# Substitutions in a minibinder against a MarR family regulator

The target was a MarR family transcriptional regulator from Pseudomonadota: MNDIETLRRLLTAQLLQAGRQWRRIAEKELEKLGISEACAAPLLWTGRLGGGVRQVTLASYVGIEGPSLVRLLDQLAAADLIVRRDDPTDRRAKTIWLTDEGERLSGRIEELLVDLRGQVLADVGKADLEATLRVLKAFDEASIRAATEEVVP

The starting binder had 86 residues: PEFAEYLPPKERRAFEVQLDLAARGYLSERMARLFIAHFMDVARAAARRHGRSIAEMEELFREELREGFVVEAGMSEEKLEDLIRR

Structure prediction before any mutation:
Amino acid sequence: MNDIETLRRLLTAQLLQAGRQWRRIAEKELEKLGISEACAAPLLWTGRLGGGVRQVTLASYVGIEGPSLVRLLDQLAAADLIVRRDDPTDRRAKTIWLTDEGERLSGRIEELLVDLRGQVLADVGKADLEATLRVLKAFDEASIRAATEEVVP
Amino acid sequence: PEFAEYLPPKERRAFEVQLDLAARGYLSERMARLFIAHFMDVARAAARRHGRSIAEMEELFREELREGFVVEAGMSEEKLEDLIRR
Repeated sequence: MNDIETLRRLLTAQLLQAGRQWRRIAEKELEKLGISEACAAPLLWTGRLGGGVRQVTLASYVGIEGPSLVRLLDQLAAADLIVRRDDPTDRRAKTIWLTDEGERLSGRIEELLVDLRGQVLADVGKADLEATLRVLKAFDEASIRAATEEVVP
Repeated sequence: PEFAEYLPPKERRAFEVQLDLAARGYLSERMARLFIAHFMDVARAAARRHGRSIAEMEELFREELREGFVVEAGMSEEKLEDLIRR
């Protein structure tokens, strides 16, 4: 097996485990702020998108199904972290906005994750990070193509 | 630059971050479609807020997309149009 095939094999064998380890590490730190990783994701994405995010769009960014997102938004709304508003031009469209408390918590979460990423990736340089992002993009593109082509009636 | 100037600060920052990722070639097709769909809605809202033609604001948005995706990231014009259509 040549060097490039060896690297590809090792990468794919370790990819899933690395993702699970990152999620475990992040969840442990987010518990200190009183929020689960699951609730943190829609809060963060609403903030990163500038507010006014349609629920269907937010579900896509978070990577979950609509009903699952609705349950998380209910929890966030009960905690006064988000509000839902009707789109005046489409009565069936809801948009999601952060409250002042939601903005503050989202900011604290972003800062915590900046520190955490700095610790976890302290010895990884910019060039390696950029290369890794290119690798991850290759998986994302291939997954979309395979799912489309593998649908059999 | 002109599209972003019509956005409130939070929306402007959000747009600028995503466009920068696109220009560096870091957005996957999936993320690009989500970015475009969301900010197309933002563009239409901005047009209404400023009393501007929706078509004019959409064209400003498309010009920014072309600069980031085609000029900077090297995407074909055909591919960008496919992403916009969705």

On the target, the site included a largely uncharged patch around L49, V53 and Y61, the basic R54, a loop bearing P88 and T89, and a helical stretch carrying E130, K137, D140 and E141. The binder met it mainly through helix 2 and the preceding loop.

All structures and outcomes were computed, and none was confirmed by experiment. Each design was made from the template, meaning the best binder up to that point. Residues below belong to the binder unless marked as the target's.

1. L34R left predicted binding about as it was. In helix 2, leucine had rested against target S60 and Y61. Arginine kept that packing, probably through its long aliphatic stem, and added hydrogen bonds to target S60. These brought no net advantage, and the template was retained.

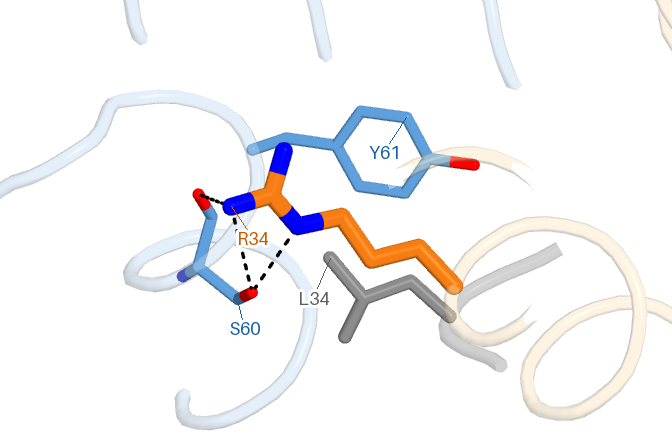
L34R beside target S60 and Y61, with the old side chain gray, the new one orange and target residues blue. These views use one predicted model apiece and draw its polar contacts as dashes; the description keeps to bonds found in a majority of the models.

2. In the F35W variant, modelled binding was weaker than in the template. F35, in helix 2, had hydrogen-bonded to target Y61 through its backbone. The variant could not be placed reliably, so crowding by the larger ring was only a possible explanation.

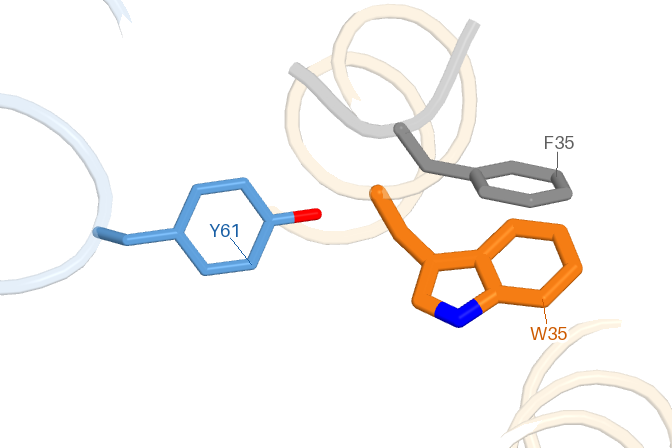
F35W beside target Y61.

3. Of the template and the Y26K+H38T variant, the better predicted binder was the template. Loop residue Y26 had packed against target E130 and hydrogen-bonded to it. H38, in helix 2, had lain against target L49 and V53 while hydrogen-bonding to the backbone of that leucine. The variant's pose was uncertain, and the loss could not be assigned to either substitution.

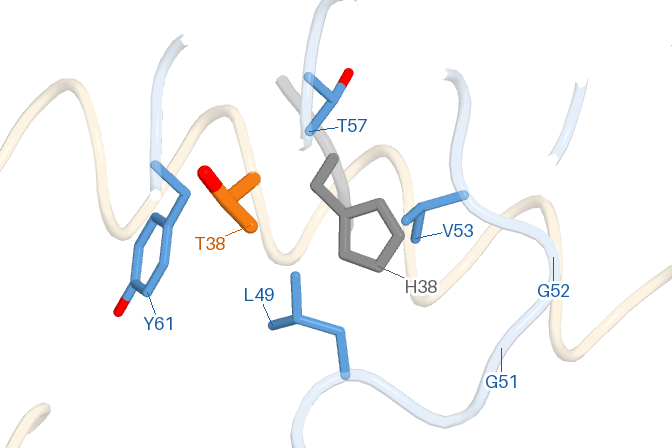
H38T near target L49, V53 and Y61.

4. Introducing Y26S+H38V gave a large decline in predicted binding. No dependable pose emerged. Serine may have been too short to replace tyrosine against target E130, and the valine side chain could not supply histidine's hydrogen bond.

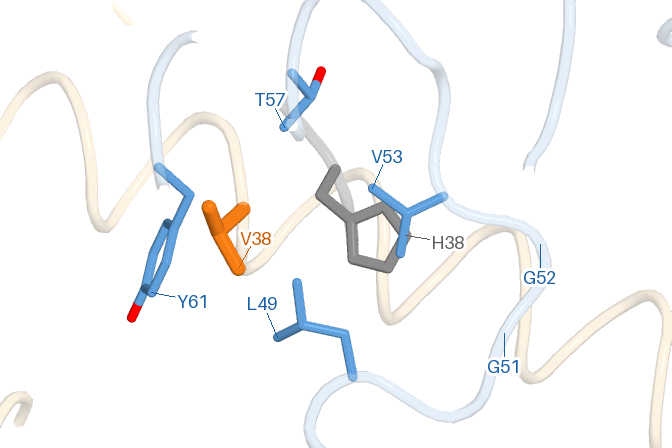
H38V near target L49, V53 and T57.

5. Introduced into the template, L34F produced a loss in computed binding. The new ring's position was unresolved. Since flexible arginine had been tolerated against target S60 and Y61, the ring's rigid shape seemed a likelier cause than size alone.

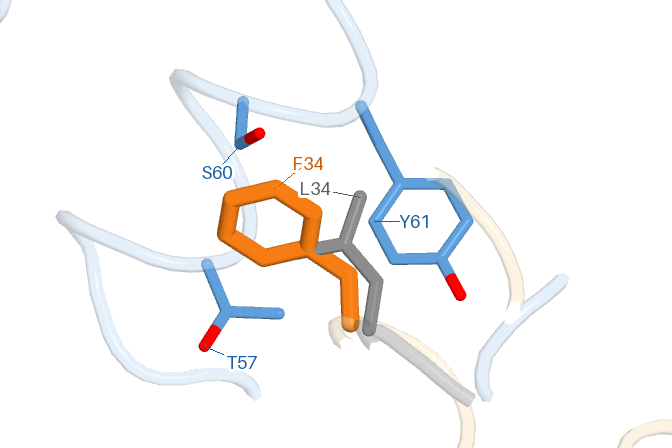
L34F beside target T57, S60 and Y61.

6. The H38V variant was predicted to bind less tightly than the template. It gave no trustworthy pose, but valine presumably forfeited the hydrogen bond to target L49. The loss was smaller than in design 4, suggesting that Y26S had done additional harm there.

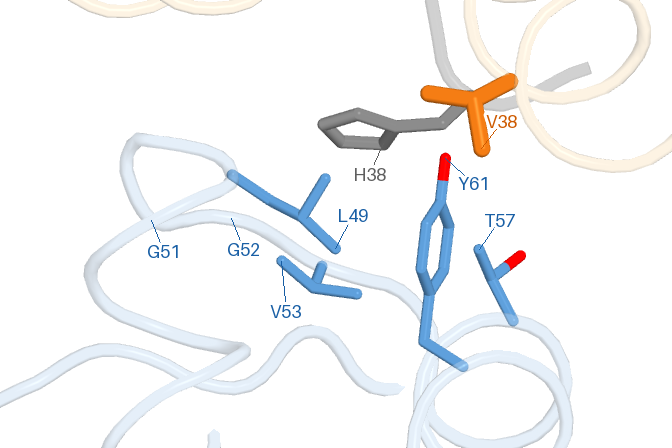
H38V with target L49, G51, G52 and V53.

7. E29N greatly strengthened predicted binding, and the variant became the template. At the start of helix 2, glutamate had made a backbone hydrogen bond to target E141 while holding its own negative charge near that acid. Asparagine packed against target E141, and its backbone bonded to target D140. The R30 backbone also gained a bond to target D140, while S28 lost its own. M31 gained packing against target W45, and D41 against target R54. Relief of charge repulsion probably allowed the helix to settle better.

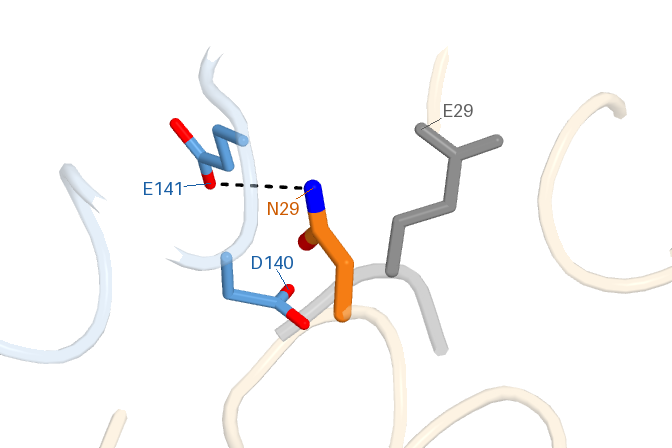
E29N beside target D140 and E141.

8. In the Y26K+H38Y variant, modelled binding was far weaker than in the new template. Y26 had contacted target E130 and L133, and H38 target L49 and V53. Neither replacement could be located with confidence. An aromatic ring at position 38 was apparently insufficient, although its effect could not be separated from that of Y26K.

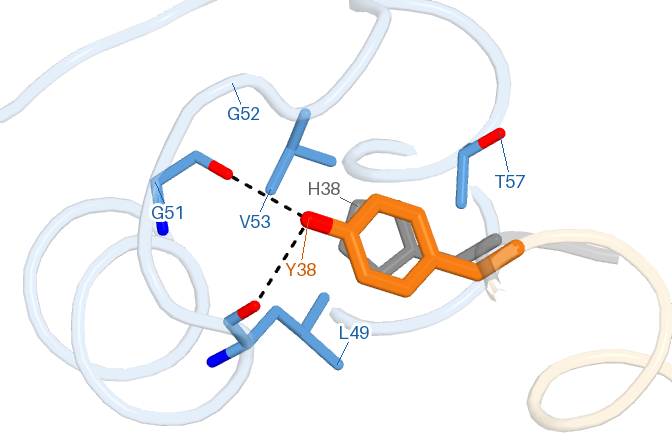
H38Y near target L49, V53 and T57.

9. Between the template and F39W+R48M, the prediction favored the template. Both positions lay in helix 2. Tryptophan, like phenylalanine, only grazed the target near L49, while methionine moved the packing at position 48 from target T89 to target P88. Q18 gained hydrogen bonds to the target backbone, but A14, G25 and N29 lost contacts. The rearrangement may have cost more than it returned.

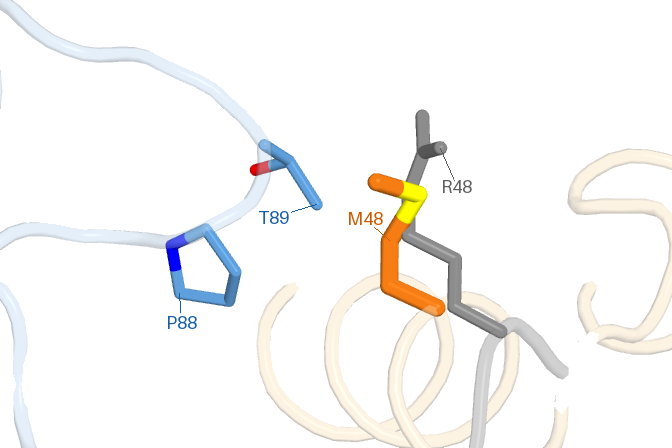
R48M beside target P88 and T89.

10. Introducing M31W+R48E gave no appreciable shift in predicted binding, and the pair was not kept. In helix 2, tryptophan lay against target W45 and Y61 as methionine had, suggesting room for a larger hydrophobic group. Glutamate only brushed target P88 and T89. S28 regained its hydrogen bond to target D140 as N29 lost its own.

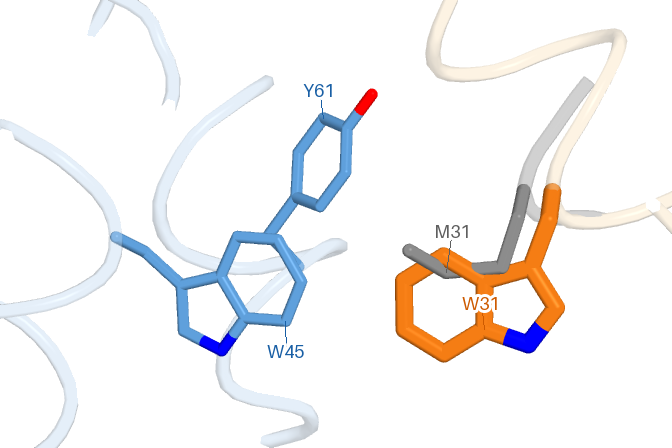
M31W beside target W45 and Y61.

11. Placed in the template, H38N produced a large loss in computed binding. The variant had no reliable pose. Asparagine could form hydrogen bonds, so polarity alone seemed inadequate. Histidine probably combined the reach to bond with the backbone of target L49 and the shape to fit against target V53.

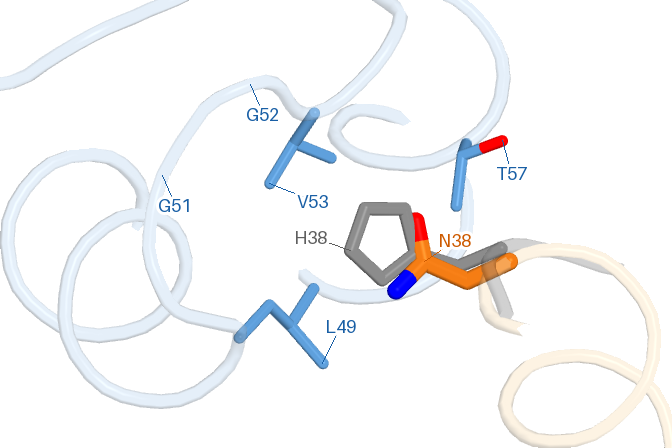
H38N near target L49, G52 and V53.

12. The D41E+K79M variant was expected to bind less tightly than the template. In helix 2, glutamate preserved aspartate's packing and salt bridge with target R54. In helix 4, methionine gave up lysine's salt bridge to target E141, and N29 also stopped packing there. The missing charge pair was a plausible cause, but neither substitution was tested alone.

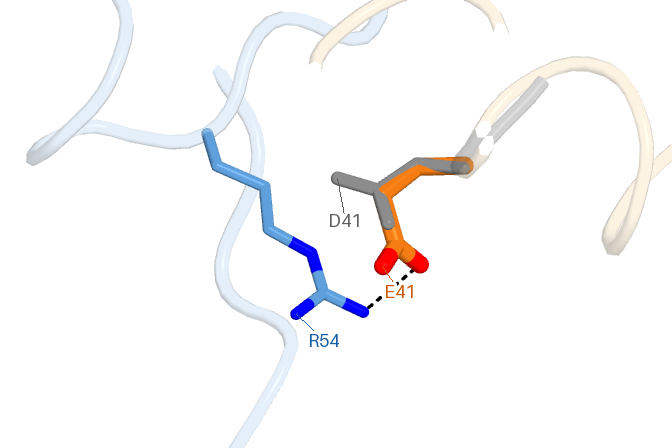
D41E beside target R54.

13. R48V+E64Q strengthened predicted binding, and both substitutions entered the template. Arginine had leaned on target T89. Valine only skimmed that loop, while nearby A45 gained packing against target P88. Position 64, in helix 3, made no persistent target contact before or after. A smaller residue at 48 may have let helix 2 approach the loop, but an indirect effect of E64Q remained possible.

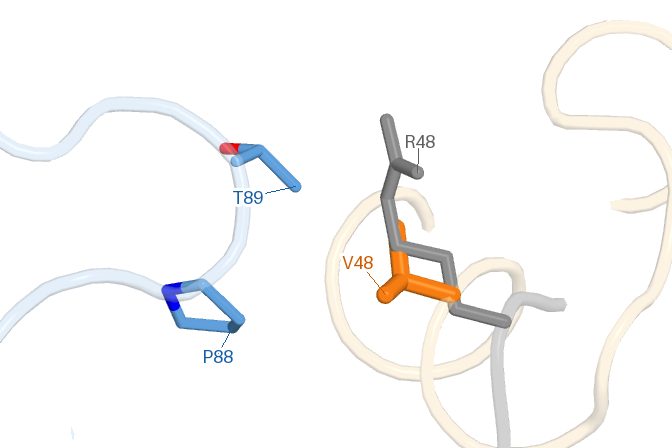
R48V beside target P88 and T89.

14. In the F35E variant, modelled binding was weaker than in the template. Glutamate kept the backbone hydrogen bond to target Y61 and even packed against it, so the contacts did not explain the loss. Placing a charge near a hydrophobic patch may have been costly.

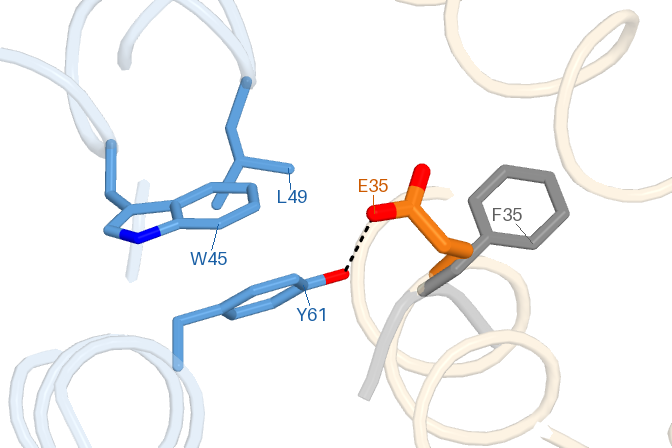
F35E near target W45, L49 and Y61.

15. Of the template and the E11Q variant, the better predicted binder was the variant, which was carried forward. In helix 1, glutamate had scarcely reached target G50 and W97. Glutamine packed against target G50 and hydrogen-bonded to the backbone of target G51. Unlike a carboxylate, its amide could donate a hydrogen bond, which probably suited this glycine loop.

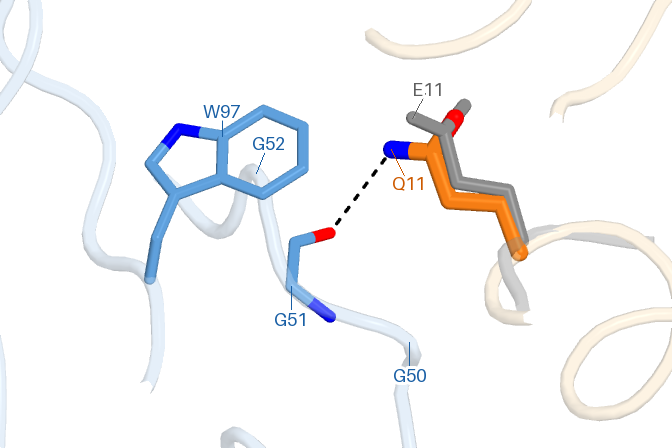
E11Q near target G50, G51 and W97.

16. Introducing K10L+L27Q gave no clear shift in predicted binding, so the template stood. In helix 1, leucine packed against target E103 as lysine had, and loop position 27 remained at the fringe of target K137. Around target D140, new bonds from S28 and R30 may have offset the loss of backbone bonds from N29 and R30.

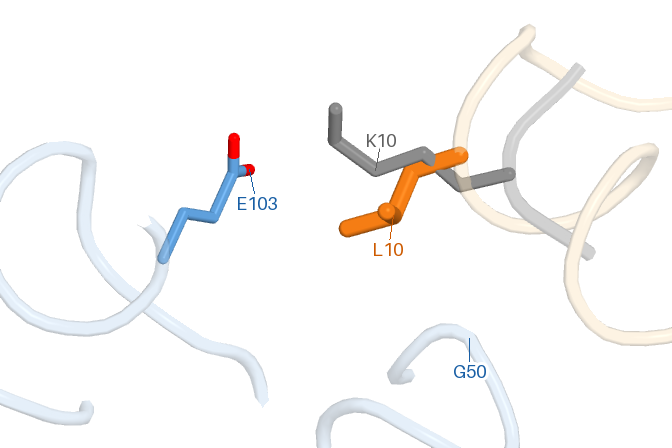
K10L near target G50 and E103.

17. Introduced into the template, R44K produced essentially no net change in computed binding and was not kept. Both basic side chains made only glancing contact from helix 2 to target T89. G25 lost its backbone bond to target K137, and A45 its packing against target P88, without an evident penalty.

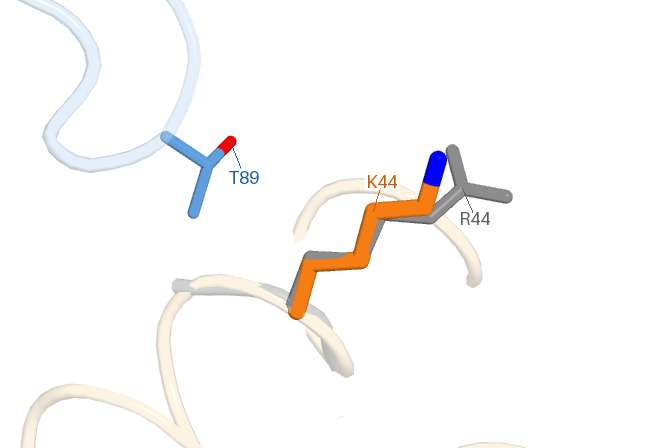
R44K beside target T89.

The best binder overall was design 15, which carried E11Q+E29N+R48V+E64Q. Its interface was modelled with confidence, and its predicted binding was far stronger than at the start.

Its sequence was: PEFAEYLPPKQRRAFEVQLDLAARGYLSNRMARLFIAHFMDVARAAAVRHGRSIAEMEELFREQLREGFVVEAGMSEEKLEDLIRR

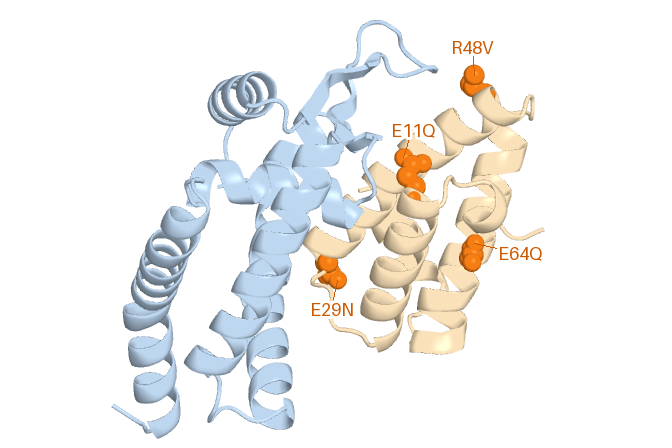
The final complex, with the target pale blue, the binder pale orange and side chains that differ from the start as orange spheres.

The predictions favored a binder anchored by helix 2. Against the target's uncharged patch, they preferred histidine at 38 and phenylalanine at 35, and accepted leucine or arginine at 34 and a hydrophobic side chain at 31. They favored neutral amides over glutamate at 29, facing target D140 and E141, and at 11, facing the target's glycine loop. Less direct evidence, from paired substitutions, supported tyrosine at 26, aspartate at 41 opposite target R54, lysine at 79, and valine at 48 together with glutamine at 64. The features to avoid were a negative charge beside target E141, phenylalanine at 34, tryptophan or glutamate at 35, and the replacement of H38.